A binder for this FeS cluster biogenesis domain-containing protein had to handle two kinds of chemistry at once. The site's strands presented oily, aromatic side chains, while a neighboring helix and loops surrounded them with acidic and basic groups. Covering such a patch means excluding water without leaving those charges stranded.

The target sequence was: MTTAQDAATSTPDAPPTHGVTLTDAAAVKAKALLDQEGRDDMHLRIAVQPGGCAGLRYQLFFDERTLDGDALRDFNGLKVAVDRMSAPYVDGAVIDFVDTIEKQGFTIDNPNAGGSCACGDSFH

The starting 63-residue minibinder was: PPSPRDADRELFRRYYERYREARRRGGGGRAARAFRLFLRFALLFIDDEELREIIRERLRELD

Computed backbone of the complex, before any changes:
């Protein structure tokens, strides 16, 4: 039995982590975009959109700022940031990139977050 | 009531205003690259066709 405080208090330099992963295809594509614009100082951010009845939706975008409480993970030189408020909602999400004749784009799949509906109401 | 499309449009508006403010301060080249990156990525993720058309127009203006 180990005390729960050892990791949090004994490692003040380590940033928090999150449960979002990227496939190799998503990481390669995102890094290519950063390289194309010469902005490898930016990171990918995933957040949860406040919802209507259309279900839970993710926002995914490049961002250059970090906030207090952000969790970051590095995927072969690509940083992925999740803010403190979004972290529980995106835990287990997998970001992928698909490139087919019919569709080209990033997708997010989270088997833990089943669909939900927020009919015209904000959280709280 | 807000919808997922409203959130995407608000995010776009926020990044557009960041770009415009940085351009007014003389930092246009670096800010243009960040905004172009945001726009290009948005076209690979969002499905709001009206917003996508606005994004395509903004990309043409940056080129």
């Amino acid at each position: 039995m180990t005390t729960a405080q050892d990791a949090a208090t004994s490692t003040p330099d380590a940033p928090p982590t999150h449960g979002v992963t990227l496939t190799d295809a998503a990481a390669v594509k995102a890094k290519a975009l950063l390289d194309q614009e010469g902005r490898d100082d930016m990171h990918l951010r995933i957040a949860v959109q406040p919802g209507g009845c259309a279900g839970l939706r993710y926002q995914l975008f490049f961002d250059e700022r970090t906030l207090d409480g952000d969790a970051l993970r590095d995927f072969n030189g690509l940083k992925v940031a999740v803010d403190r408020m979004s972290a529980p909602y995106v835990d287990g999400a997998v970001i992928d990139f698909v490139d087919t004749i019919e569709k080209q784009g990033f997708t997010i799949d989270n088997p833990n977050a089943g669909g939900s509906c927020a009919c015209g109401d904000s959280f709280h | 009531p807000p919808s997922p499309r409203d959130a995407d449009r608000e995010l776009f508006r926020r990044y557009y205003e960041r770009y415009r403010e940085a351009r007014r301060r003389g930092g246009g080249g670096r800010a243009a690259r960040a905004f172009r990156l945001f726009l290009r990525f948005a076209l690979l993720f969002i499905d709001d066709e009206e917003l996508r058309e606005i994004i395509r127009e903004r990309l043409r203006e940056l080129d």

All structures and binding outcomes here were computed rather than measured. In the starting model, the binder's first helix lay across target Q49, R57, F61 and D63, while its second ran from target E37 and R39 to the hydrophobic patch around L60, F62 and F106. A script chose the swaps, and each mutant was compared with the parent sequence, meaning the best design so far. Only improvements were carried forward.

## L11E/R33P/L37V

Binder L11 rested on target F61, R33 on target E37, and L37 among target L33, L34, E37, M42 and F62. The predicted outcome of swapping all three was a large loss, with no reliable bound arrangement. A charge beside an aromatic ring, a proline within a helix and a β-branched valine could each have contributed.

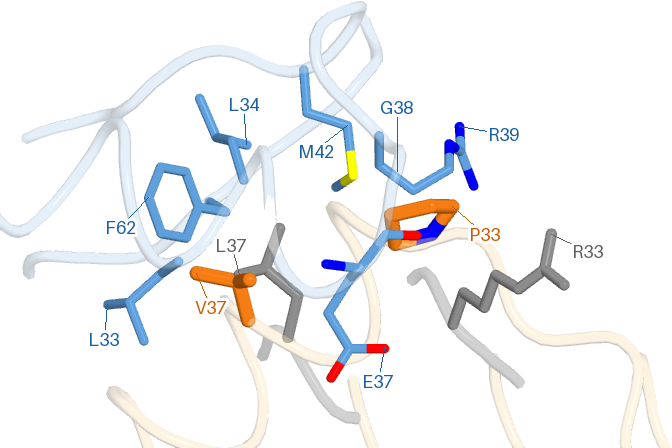
L37V and R33P overlaid on the parent's pose, with old side chains gray, new ones orange, and target residues including L33, E37 and F62 blue. Only one of the repeated predictions is pictured each time, with dashes for its possible hydrogen bonds; the description keeps to bonds found in a majority of the models.

## P1G

The binder's first proline had no consistent contact with the target. After P1G, the binder was predicted to bind tighter, and this mutant became the parent sequence. Glycine made no lasting contact either, so the contacts did not explain the gain.

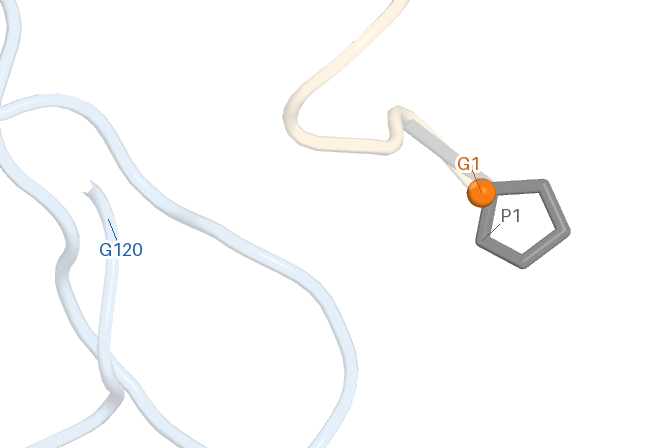
P1G, shown with target G120.

## P4A

Binder P4, early in the first helix, lay against target G51 and R57. According to the model, P4A left binding about the same, so proline stayed. Alanine still touched R57 and added a backbone hydrogen bond to it, perhaps offsetting the lost G51 contact.

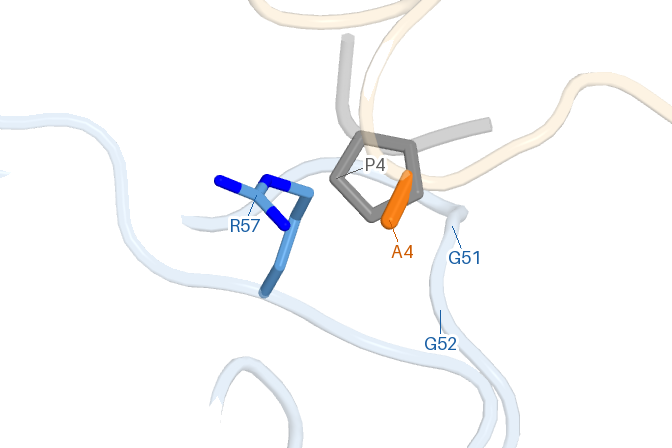
P4A beside target G51, G52 and R57.

## F45I

Binder F45, on the second helix, sat against target Q59, L60, F106 and I108. With F45I applied, predicted binding fell sharply. Isoleucine kept only L60 of those partners and picked up target F123. Along the first helix, binder R18 gained a salt bridge to target E64, but other contacts vanished, including binder Y15's hydrogen bond to target D63. The shorter side chain probably could not span the patch as the ring had.

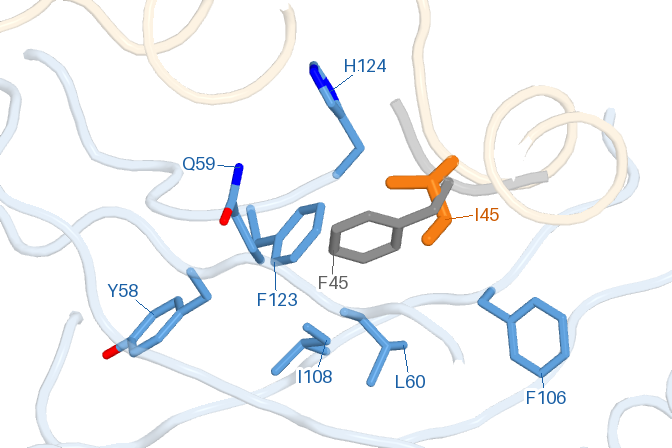
F45I with target L60, F106, I108 and F123.

## R30E/F38L/F41Y

Binder R30 touched target R39 and formed a salt bridge with D41. Binder F38 leaned on target F61, and F41 on target L44, L60, F61, F62 and F106. Against the parent sequence, the computed result was a heavy loss, and no dependable pose emerged. Placing an acid near target D41 or a hydroxyl in the oily patch may have been costly, but the effects could not be separated.

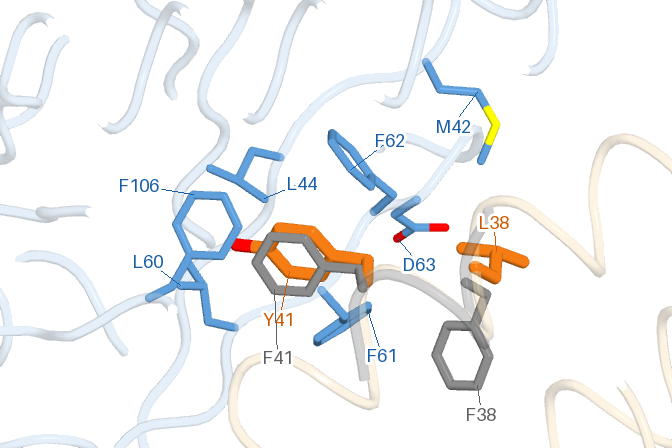
F41Y and F38L overlaid on the parent's pose near target L60, F61, F62 and F106.

## F45V

This swap replaced the binder ring that covered target Q59, L60, F106 and I108. After F45V, the binder was expected to bind far more loosely. Valine only grazed L60 and F106, suggesting, as isoleucine had, that the position needed more reach and surface.

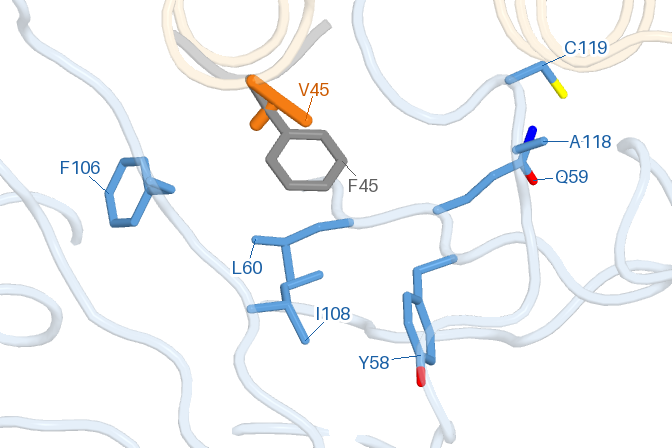
F45V among target Y58, L60, F106 and I108.

## P2H/A7Q/R33E

Binder P2 had no regular partner, A7 touched target Q49 and hydrogen-bonded through its backbone to Q59, and binder R33 lay on target E37, bonding to its backbone. In the model, the three swaps greatly decreased binding. H2 remained unengaged, Q7 touched target Q49 and R57, and E33 shifted to target R39. Losing those hydrogen bonds may have mattered, though no single swap could be blamed.

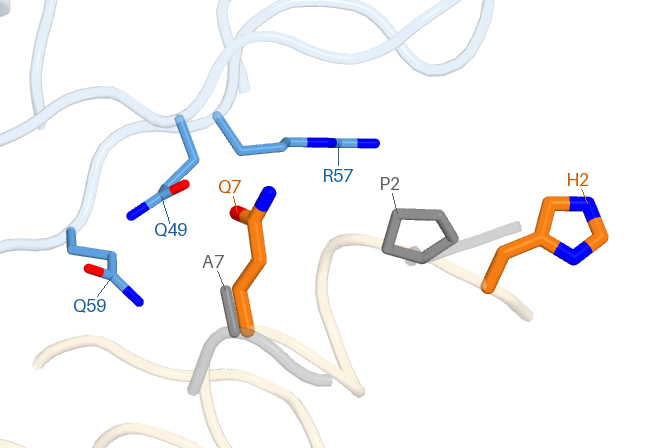
A7Q and P2H with target Q49, R57 and Q59.

## R40L

Binder R40 formed a salt bridge with E37 on the target's helix. With leucine in its place, predicted binding dropped steeply, and the binder could not be placed with confidence. Leucine cannot pair with a carboxylate, so this lone swap suggested that the charge pair helped anchor the second helix.

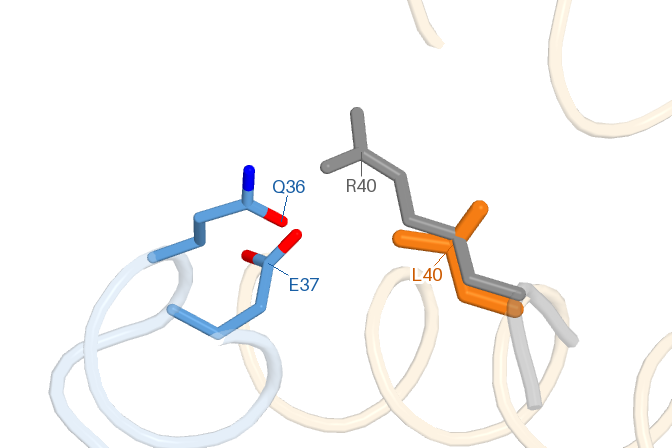
R40L overlaid on the parent's pose beside target Q36 and E37.

## L44V

Binder L44 nestled against target Q104 and F106, sharing a backbone-to-backbone hydrogen bond with the latter. The predicted outcome for L44V was a large loss, leaving no trustworthy pose. Valine is shorter and less comfortable in a helix, which may have disturbed both the packing and the backbone alignment.

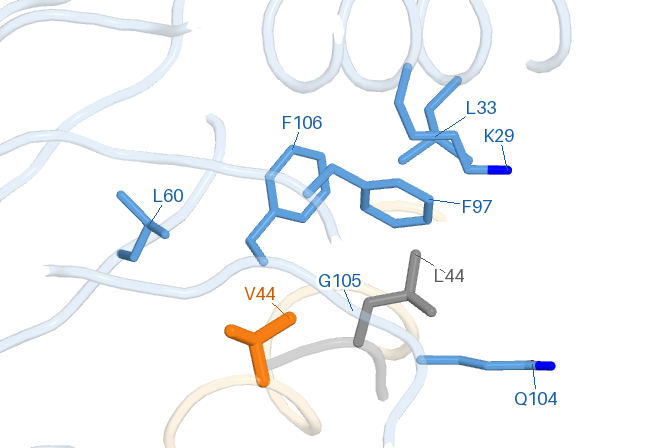
L44V with target F97, Q104, G105 and F106.

## Y15M/L37A/F41L

Binder Y15 touched target F61 and hydrogen-bonded to D63. Binder L37 reached between the target's helix and its M42 and F62, while binder F41 occupied the central hydrophobic patch. After all three swaps, the binder was predicted to bind tighter, and this mutant, still carrying P1G, became the parent sequence.

M15 kept target F61, and A37 touched only target F62. L41 held target L60, F61, F62 and F106, trading target L44 for L33. Elsewhere, binder A7 moved from target Q49 to R57, and binder L11 and R14 both engaged target Q59, although binder F45 lost target F106 and binder R18 stopped packing against target R65. Smaller side chains may have let the helices settle differently, but the credit belonged to the set.

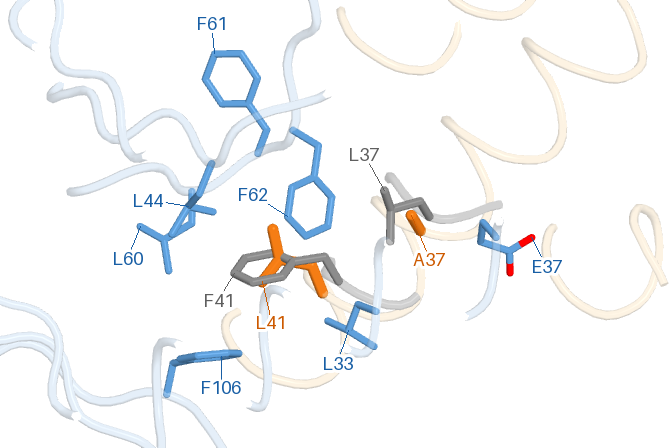
F41L and L37A among target L33, L60, F61, F62 and F106.

## D8W/R33N/A37I

Binder D8 formed a salt bridge with target R57, R33 held the backbone of target E37, and A37 touched target F62. According to the model, these swaps severely weakened binding, and no convincing complex formed. Tryptophan removed a charge partner, asparagine shortened a polar reach, and isoleucine added branching near the backbone. Any of these might have been responsible.

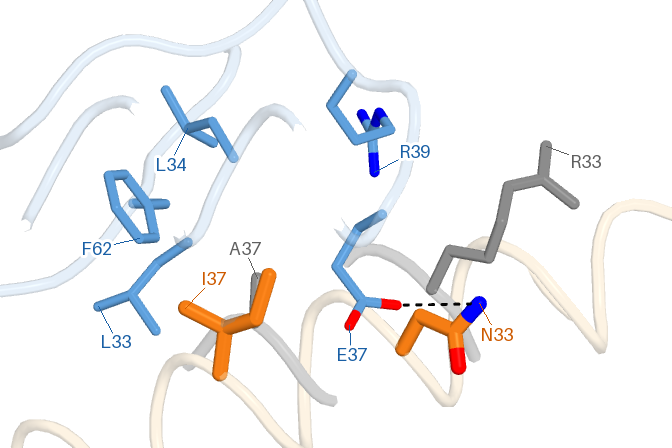
A37I and R33N near target L33, E37, R39 and F62.

## R14V/R33H/F45L

Binder R14 hydrogen-bonded to target Q59, R33 engaged target E37, and F45 covered target Y58, Q59, L60 and I108. With all three replaced, computed binding went far down and the pose became uncertain. Removing the ring echoed the earlier swaps at position 45, though either arginine could also have mattered.

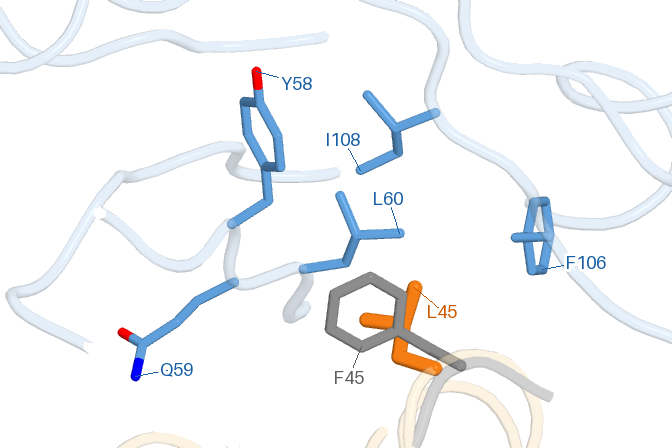
F45L overlaid on the parent's pose with target Y58, Q59, L60 and I108.

## A34Y/R40Y/L41I

Binder A34 sat against target M42, R40 paired with target E37, and L41 filled the central patch. Relative to the parent sequence, the prediction was a major loss, without a credible docking position. Given R40L, removing the salt bridge was a plausible cause, possibly compounded by bulk at position 34 or altered branching at 41.

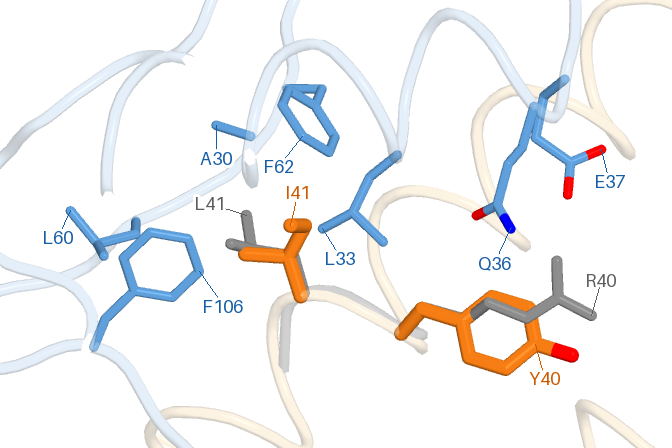
L41I and R40Y overlaid on the parent's pose near target L33, E37, L60 and F106.

## R18M/R30W/F45M

Binder R18 formed a salt bridge with target D63, R30 did so with target D41 and E64, and F45 lay on the target's strands. After these swaps, the binder was expected to hold far more weakly. Its placement was too uncertain to read contacts from, but giving up both charges and the ring offered a likely explanation.

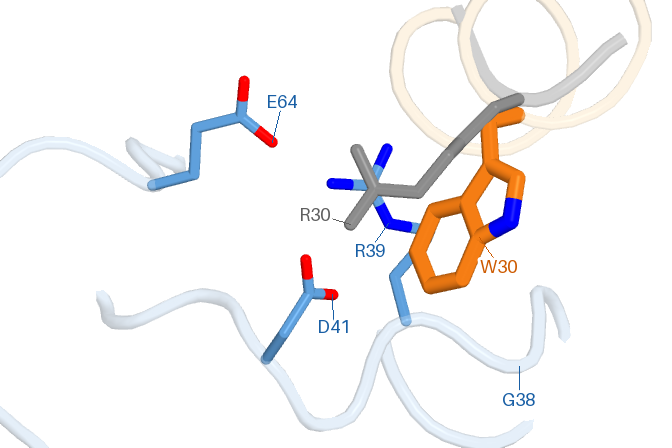
R30W overlaid on the parent's pose beside target R39, D41 and E64.

## P2L/R36L/A37I

In this parent, binder P2 touched target P50 and shared a backbone hydrogen bond with G52. Binder R36 paired with target E37, and A37 met target F62. The model indicated that the swaps strongly reduced binding, and it gave no reliable pose. Every mutant with a β-branched residue at position 37 had fared badly, hinting at a poor fit, but each carried other swaps too.

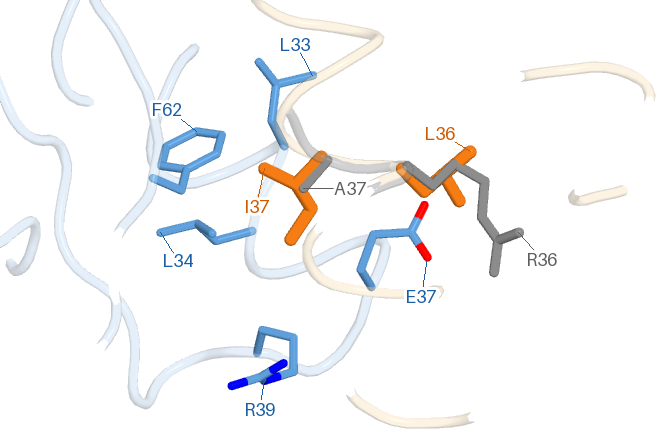
A37I and R36L overlaid on the parent's pose near target L33, L34, E37 and F62.

## A7M

Binder A7 rested against target R57. With A7M applied, predicted binding fell a long way. Methionine kept R57 and reached target G51, but the hydrogen bonds from binder R14 to target Q59 and from binder R33 to target E37 disappeared. The longer side chain probably nudged the binder out of position, a reading that also fitted the mutant containing A7Q.

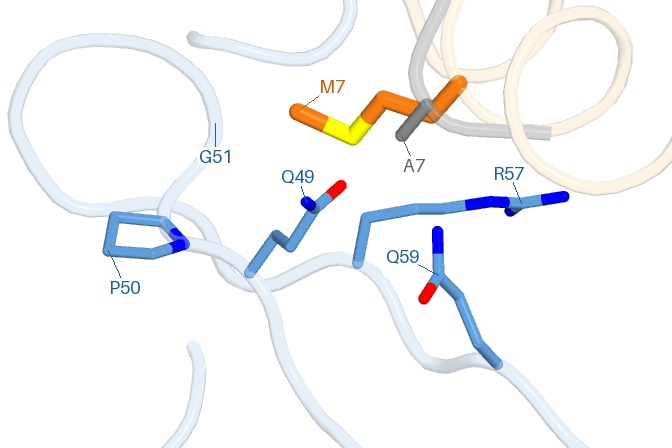
A7M among target Q49, G51, R57 and Q59.

## What the predictions favored

The best design combined P1G with Y15M/L37A/F41L and was predicted to bind far better than the start.

Its sequence was: GPSPRDADRELFRRMYERYREARRRGGGGRAARAFRAFLRLALLFIDDEELREIIRERLRELD

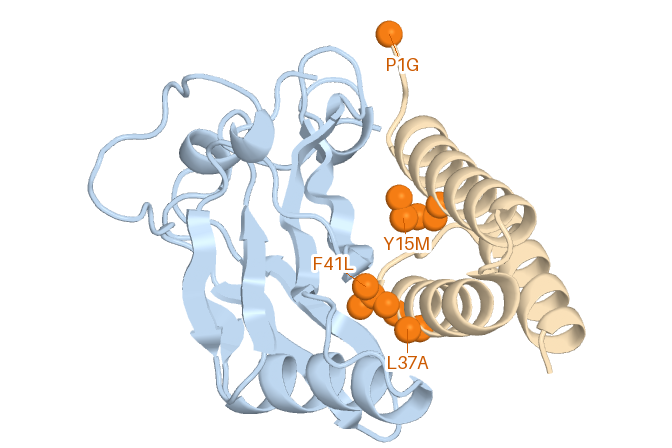
The final complex, with the target pale blue, the binder pale orange, and side chains that differ from the start as orange spheres.

The predictions favored a hydrophobic second-helix face over target L60, F61, F62 and F106. Single swaps made the clearest case for an aromatic ring at binder position 45 and leucine at 44. Binder L41, A37 and M15 were favored as a group, while binder L11 and F38 helped cover target F61.

Around that center, the models favored complementary charges, most clearly binder R40 against target E37. Binder R18, R30 and R36 also met target acids, D8 met target R57, and binder R14 and R33 supplied hydrogen bonds, though these were only changed in combination.

The predictions argued against β-branched replacements at binder positions 44 and 45, a long side chain at 7, and an uncharged residue at 40. More tentatively, they also disfavored β-branching at 37 and 41.